Minibinder design against a bacterial creatininase family protein

A lysine on one of the target's helices sat in the middle of this site, offering a charged tip and a long aliphatic stem among glutamates and nonpolar side chains. The target was a bacterial creatininase family protein, and the binder a helical design of 67 residues. All structures and binding outcomes here were computed, and none came from an experiment.

Target sequence: MSIVKYEEMKPVEINEMLSTCPIAYLVWGAHEWHGVHNPVGLDALKAYYMTMELCKATGGVVLPPVYCGYQTMKPWQGFRHTFEFSRELVRQYLYEHLENLYEEGFRVIIVVMGHYGDKHVEAIKSGVADFKEKHDYPEVMAIADYEPASWINIRGGDHAGKNETSLMMHFRPDLVELSLLPDGKLDSKYQGCTEDAKEATPEHGTMLAEVFVKQAAPRIKELLQKTMAAWPTQISQGN

Starting binder: SRVEQLIEDIEELVEDVKKFKEELEKGDKFKIEFAWVMAVAQVNLVKESVEKIEEDIENGELDDEDN

A model of the two together, with the target as the first chain:
């Protein structure tokens, strides 16, 4: 599987992918303060790169990441360089993505969340629930990108601390600069990041990314097999 | 089949544990931990494969050709 970015595919490539492996990955993050040492797009960037690796293992396609977060650092403590969107906008925008992917003929949709505010996650899952009430397929699974690690008791989530910073160092070391953090013990209320950020290494990020793929890929393959058995694609005959 | 998948998962676990043993002999602390994490991840996949077989047995749906 050589091309995995939906927006780079021509119609014939999309039709072939739908006939063989109709999985769509929708990546959802935010623009949000992640300490002085990380880019504001961290949530979407890390989730996107992790999802690209997952897609290589399962097949399917990845859509462009969405930068649309609710319950961010902005209303919490007023951190700058952060965009806050309403709950209803997030829910509706996700819902309409699902409707379009349904109309395209996908059988599995995986929503990979890089932003983890509890109410943001609730808004995403509410949109999924609304979609499922109207449709018998596709199967839709919404997961935070740290969840597969948590299935084996590895903490994969934080806010720009050791874990998220390590993932960024693994995928985009050019976007991370630990030296911008102050000397000494960090104060999360001032820095806007988890206090263990200086412990980040690219090797820890590699481990987290590999755990994500190893744990998530079999579940998604199982979901596809079940969905295709119940709802085979009709597009392979009409395309 | 599900039983064939379980066998494959167990075979991969054996390889992960062998890798862990090799890293223990080399003594690189991070590589030892990484190899252990990958073995633990594989244990979870074996557990899930067993659970799927148990569900099929409980539901009267076990079929070694389809799983």
């Amino acid at each position: 599987m050589s091309i995995v970015k939906y927006e780079e595919m021509k119609p014939v490539e999309i039709n072939e992918m739908l006939s063989t492996c109709p999985i769509a990955y929708l990546v959802w993050g935010a623009h949000e303060w992640h300490g002085v040492h990380n880019p504001v797009g961290l949530d979407a960037l890390k989730a996107y790169y992790m999802t690209m690796e997952l897609c290589k293992a399962t097949g399917g396609v990845v859509l462009p990441p969405v930068y649309c977060g609710y319950q961010t650092m902005k209303p919490w403590q007023g951190f700058r360089h952060t965009f806050e969107f309403s709950r209803e906008l997030v829910r509706q925008y996700l819902y309409e993505h699902l409707e379009n992917l349904y109309e395209e003929g996908f059988r599995v949709i995986i929503v990979v969340m890089g932003h983890y505010g509890d109410k943001h996650v609730e808004a995403i899952k509410s949109g999924v629930a609304d979609f499922k009430e109207k449709h018998d397929y596709p199967e839709v699974m919404a997961i935070a990108d740290y969840e597969p690690a948590s299935w084996i008791n590895i903490r994969g989530g934080d806010h720009a601390g050791k874990n998220e910073t390590s993932l960024m160092m693994h995928f985009r070391p050019d976007l991370v600069e630990l030296s911008l953090l102050p000397d000494g013990k960090l104060d999360s209320k001032y820095q806007g990041c988890t206090e263990d950020a200086k412990e980040a290494t690219p090797e820890h990020g590699t481990m987290l990314a590999e755990v994500f793929v190893k744990q998530a890929a079999p579940r998604i393959k199982e979901l596809l097999q079940k969905t295709m058995a119940a709802w085979p694609t009709q597009i392979s005959q009409g395309n | 089949s599900r039983v064939e998948q379980l066998i494959e998962d167990i075979e991969e676990l054996v390889e992960d544990v062998k890798k862990f043993k090799e890293e223990l002999e080399k003594g690189d602390k991070f590589k030892i931990e990484f190899a252990w994490v990958m073995a633990v991840a594989q244990v979870n996949l074996v557990k899930e494969s067993v659970e799927k077989i148990e569900e099929d047995i409980e539901n009267g749906e076990l079929d070694d050709e389809d799983n």

In the starting model, the binder's first helix reached that lysine, K214, through E12 and D16. Its second helix ran along the site, from F30 near the target's E203 to K52 at the target's E222. Each round mutated the template, meaning the best design so far, and was judged against it. Mutated positions always refer to the binder.

Round 1. E to R at position 12, M to A at 38 and E to Q at 48 reduced predicted binding. The variant could not be placed reliably on the target. In the template, E12 and E48 had formed salt bridges with the target's K214 and R219, and M38 had lain against E210 and K214. Losing both acids and most of the methionine could each have contributed.

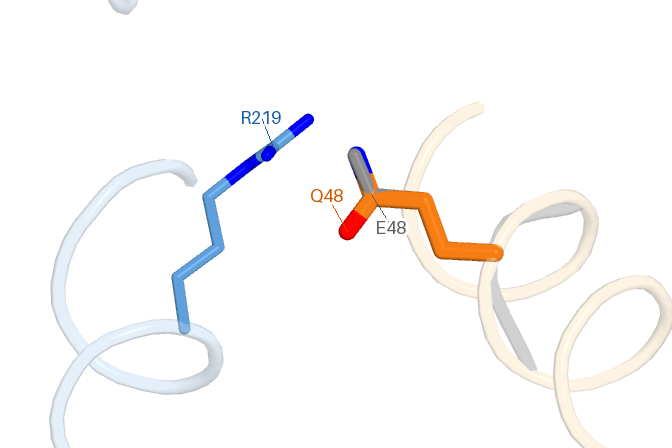
E to Q at position 48, overlaid on the template's pose near R219, with the old side chain gray, the new one orange and target residues blue. In every panel, a dashed line is a polar contact in that particular model; the description keeps to bonds found in a majority of the models.

Round 2. D to S at position 16, F to R at 30 and L to Y at 45 were together predicted to lower affinity. No dependable complex emerged. Serine could not reproduce D16's salt bridge to the target's K214. F30 had rested on E203 and H204, and L45 on Q215 and P218, where a tyrosine may have been too bulky.

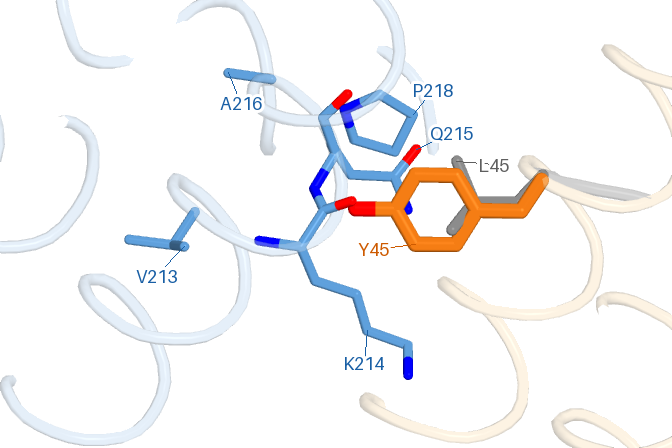
L to Y at position 45, overlaid on the template's pose beside target K214, Q215 and P218.

Round 3. D to Y at position 16 and M to Q at 38 gave a weaker predicted binder than the template. Its placement was uncertain. Both mutations altered partners of the target's K214, removing a complementary charge and making a nonpolar neighbor polar, which plausibly left the lysine less well held.

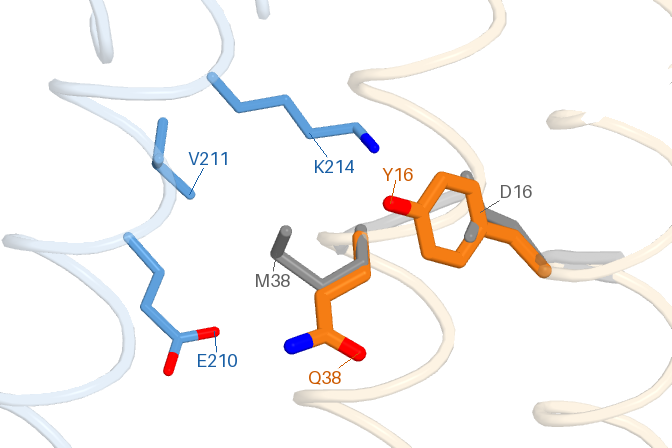
The mutations at 16 and 38, overlaid on the template's pose around target E210, V211 and K214.

Round 4. With M to V at position 38, A to W at 41 and E to I at 48, the modelled grip was looser. No binding arrangement could be trusted. A41 had sat against the target's K214, with a backbone hydrogen bond to Q215, probably leaving little room for tryptophan. Valine also lacked methionine's reach, and isoleucine could not pair with R219.

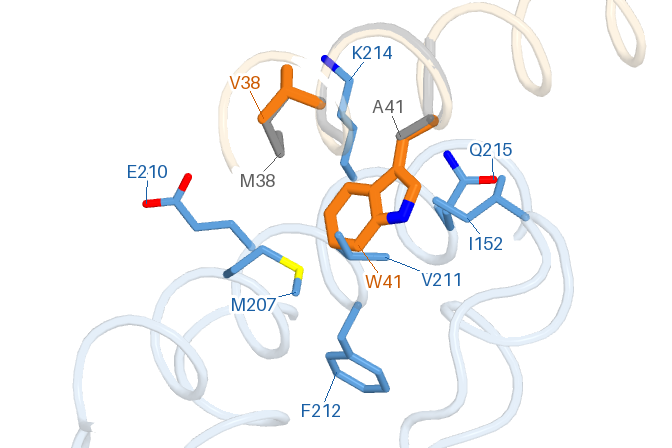
The mutations at 38 and 41, overlaid on the template's pose near target E210, K214 and Q215.

Round 5. F to Y at position 30, A to L at 41 and N to Y at 44 seemed, in the model, to disfavor complex formation. The binder's position was again unresolved. N44 had touched the target's I152 and hydrogen-bonded to Q215. Enlarging both it and A41, one helical turn apart, may have held the helix off the surface. The starting design remained the template.

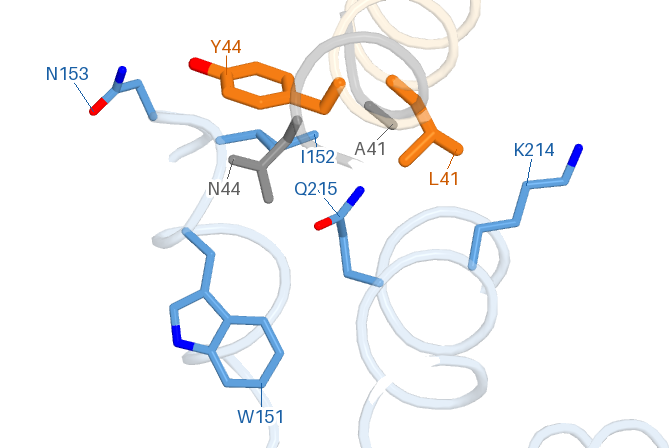
The mutations at 41 and 44, with target I152, K214 and Q215.

Round 6. F to E at position 30, F to H at 34 and D to T at 63 were expected to strengthen binding greatly. F30 had only leaned on the target's E203 and H204, whereas E30 hydrogen-bonded to T201 and lay against T201 and E203. H34 kept the phenylalanine's contacts with T206 and M207 and added hydrogen bonds to E203 and E210. Polar side chains apparently suited this patch of threonines and glutamates, though no mutation was tested alone. T63, in a loop, made no lasting contact. The variant became the template.

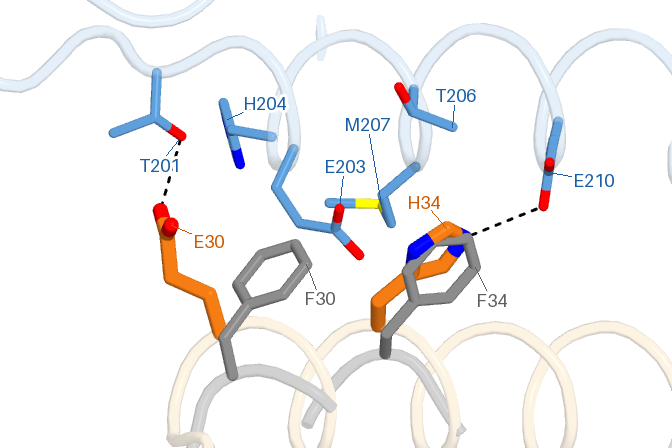
F to E at position 30 and F to H at 34, with target T201, E203, T206, M207 and E210.

Round 7. After D to E at position 16, V to L at 43 and E to Q at 54, predicted binding improved. E16 kept the salt bridge to the target's K214, positions 43 and 54 stayed out of steady contact, and the binder's Q42 lost its packing against K214. The contacts did not explain the gain. All three mutations were carried forward.

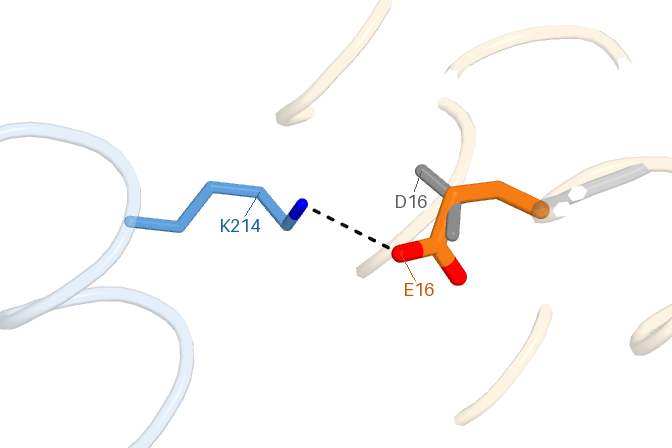
D to E at position 16, beside target K214.

Round 8. E to K at position 25 and E to Y at 33 were together predicted to enhance affinity. E33 had made no stable contact, but Y33 settled against the target's M207. Aromatic rings pack well against methionine, making this the likelier cause, although K25, which stayed clear of the target, also changed the binder's charge. Both entered the template.

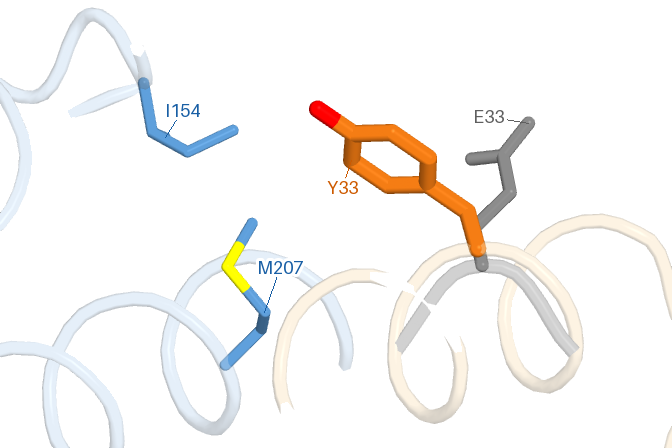
E to Y at position 33, with target I154 and M207.

Round 9. E to V at position 30, H to R at 34 and L to I at 45 produced a weaker binder in the calculation. V30 touched the target's E203 but lost T201. R34 formed a salt bridge with E210 and stayed on M207, but gave up E203 and T206. I45 kept the leucine's contacts, by then K214 and P218. Gains elsewhere, including a salt bridge from the binder's E12 to K214, apparently did not repay the lost hydrogen bonds.

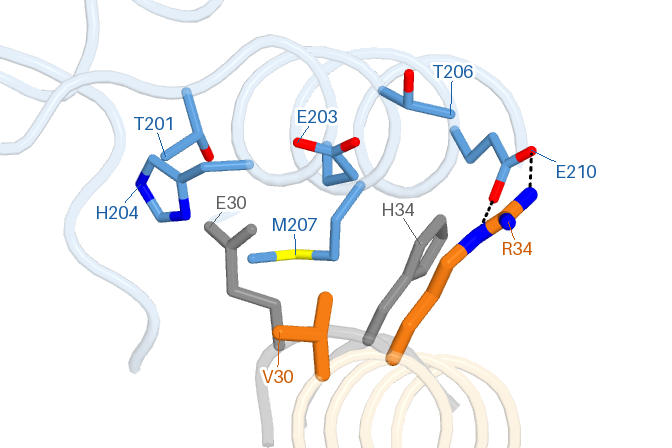
The mutations at 30 and 34, with target T201, E203, M207 and E210.

Round 10. K to R at position 31, A to Y at 41 and N to Q at 44 left the predicted grip far looser. No credible pose was found. K31 had only grazed the target's E203, whereas A41 and N44 had both hydrogen-bonded to Q215. As in rounds 4 and 5, crowding at position 41 was a reasonable suspect.

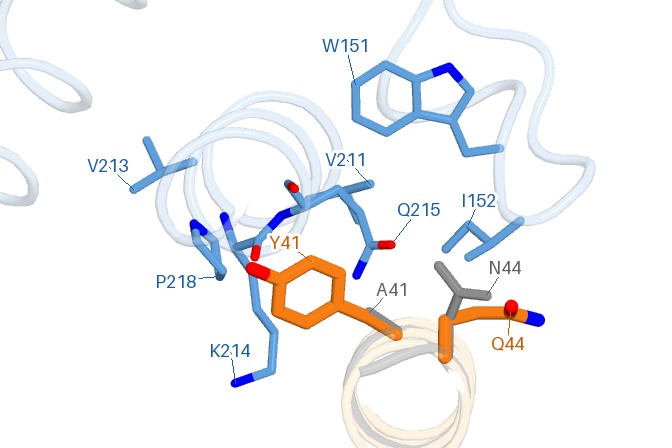
The mutations at 41 and 44, overlaid on the template's pose near target I152, K214 and Q215.

Round 11. E to M at position 30, K to L at 31 and E to F at 48 appeared to disfavor the computed complex strongly. M30 kept the target's E203 but lost T201, L31 made no steady contact, and the unchanged H34 lost E203 and T206. F48 spread over P218, R219 and E222 in place of the salt bridge to R219. Nonpolar contact seemed a poor substitute for polar pairing at the two ends of the site.

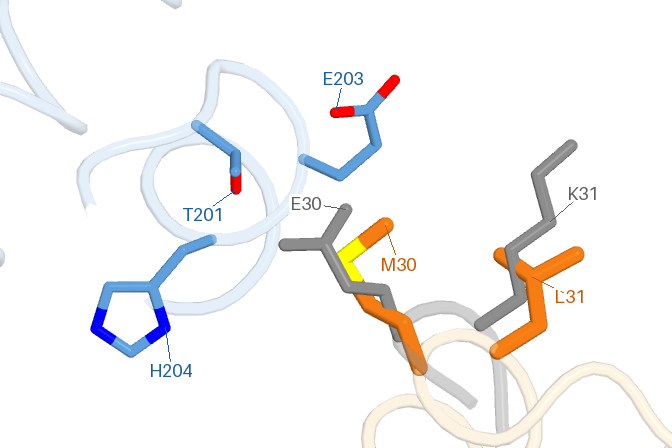
The mutations at 30 and 31, with target T201, E203 and H204.

Round 12. V to T at position 37, N to D at 44 and E to D at 48 were expected to weaken binding. T37 still touched the target's I154 and M207, D48 still paired with R219, and D44 added its own salt bridge to R219 while keeping I152 and Q215. However, the binder's A41 lost its backbone hydrogen bond to Q215. That loss, or a hydroxyl between two nonpolar residues, may have outweighed the new bridge.

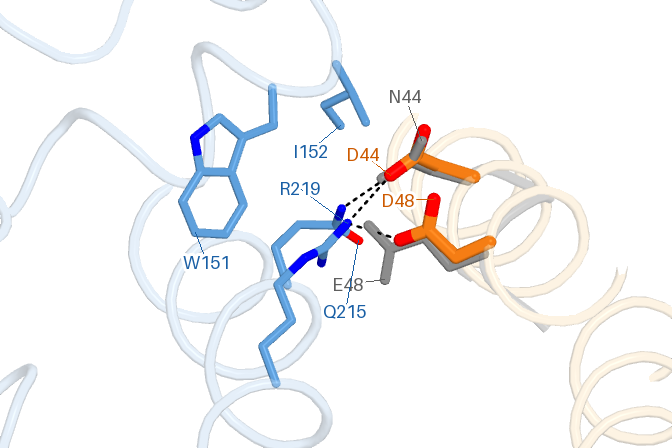
The mutations at 44 and 48, with target I152, Q215 and R219.

Round 13. Following E to T at position 30 and K to N at 52, predicted binding fell. T30 touched the target's E203 without reaching T201, and the binder's H34 again lost E203 and T206. N52, shorter and uncharged, gave up the salt bridge and packing with E222. Either end could have accounted for the decline.

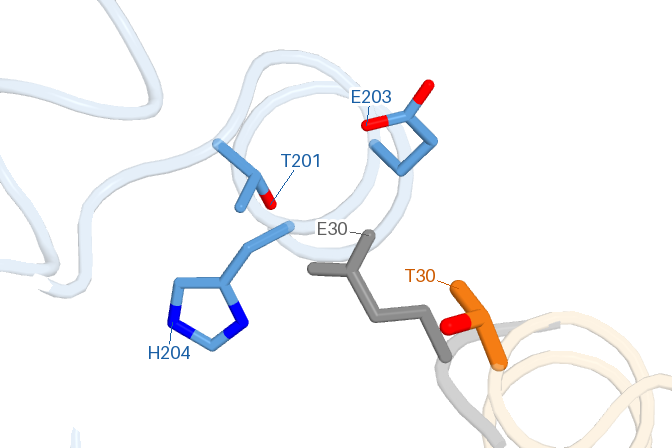
E to T at position 30, with target T201, E203 and H204.

Round 14. E to L at position 12, E to D at 16 and E to A at 30 lowered computed affinity. E12 had only brushed the target's K214 in this template, and D16 preserved the salt bridge to it. The main contact change was at A30, which lost T201 and scarcely reached E203, while the binder's H34 lost its hydrogen bond to E203.

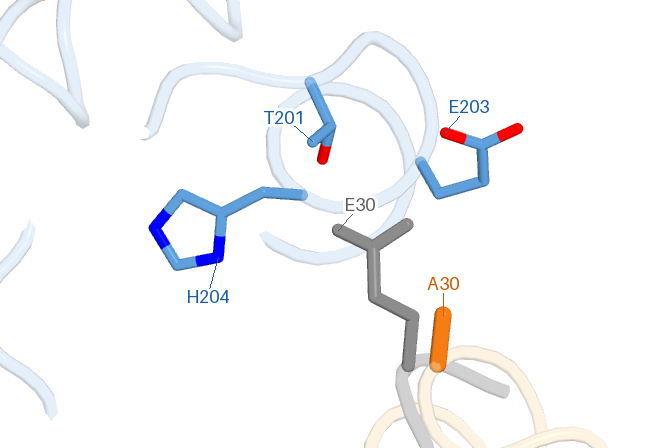
E to A at position 30, with target T201, E203 and H204.

Round 15. E to S at position 30, Y to E at 33 and E to D at 48 made a weaker predicted binder. D48 retained the target's R219, but E33 lost M207 and S30 lost T201. The binder's H34 once more lost its hydrogen bond to E203, suggesting that E30 helped to position it.

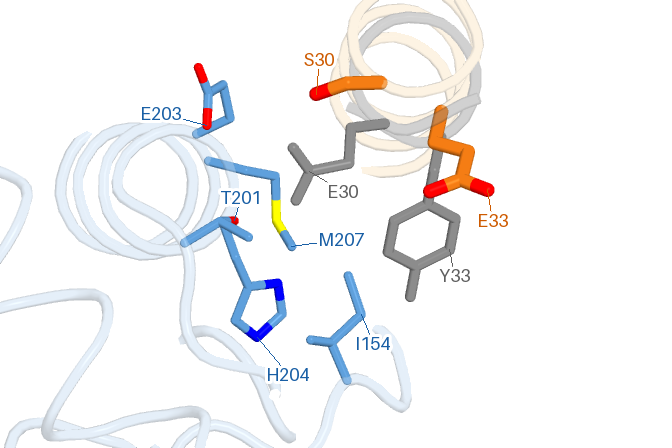
The mutations at 30 and 33, with target I154, T201, E203 and M207.

Round 16. With H to D at position 34 and L to V at 45, the modelled grip was much looser. D34 kept only the target's M207, probably because E203 and E210 repelled it. The binder's unchanged E30 lost T201 and E203, so positions 30 and 34 appeared to depend on each other. The shorter V45 kept K214 but lost P218, and a regained salt bridge from the binder's E12 to K214 did not compensate.

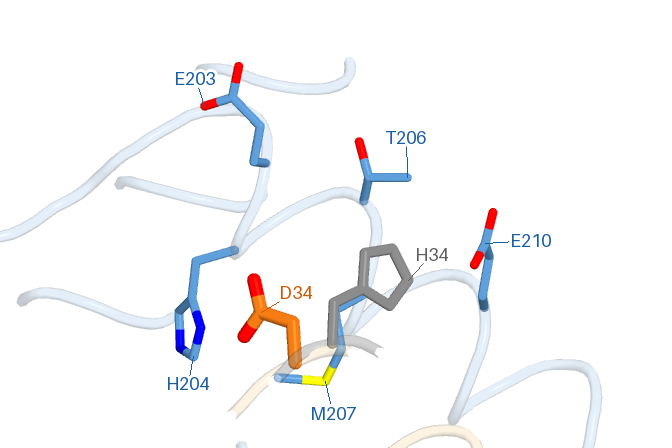
H to D at position 34, with target E203, T206, M207 and E210.

The best design came from round 8 and carried all the mutations of rounds 6, 7 and 8. It was predicted to bind far better than the start, with a confidently modelled interface.

Final binder: SRVEQLIEDIEELVEEVKKFKEELKKGDKEKIYHAWVMAVAQLNLVKESVEKIQEDIENGELTDEDN

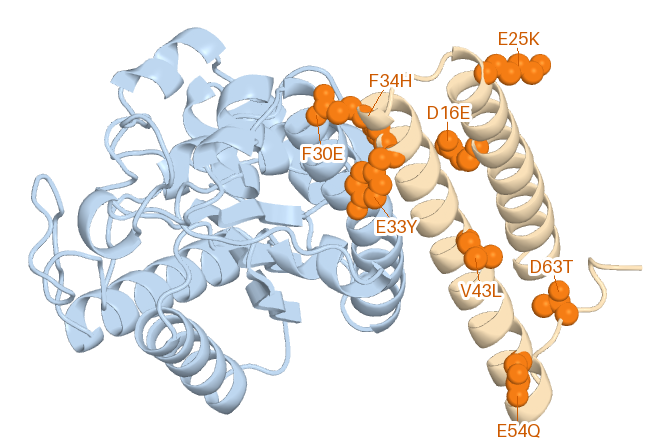
The final complex, with the target pale blue, the binder pale orange and side chains that differ from the start as orange spheres.

The predictions favored polar pairing at both ends of the site and close packing between them, although mutations always came in groups, so single-position preferences remained inferences. At one end, binder E30 and H34 hydrogen-bonded to the target's T201, E203 and E210. Beside them, aromatic Y33 and nonpolar V37 covered the target's M207. The target's K214 was best served by an acid at binder position 16, nonpolar M38 and L45, a small A41 and a hydrogen bond from Q42, while the neutral amide of N44 met the target's Q215. At the far end, binder E48 and K52 complemented the target's R219 and E222.

The predictions argued against replacing E30, putting an acid at 34, enlarging 41, shortening 38 or 45, and removing the charge at 48 or 52. An extra salt bridge or nonpolar contact did not rescue variants that lost existing hydrogen bonds.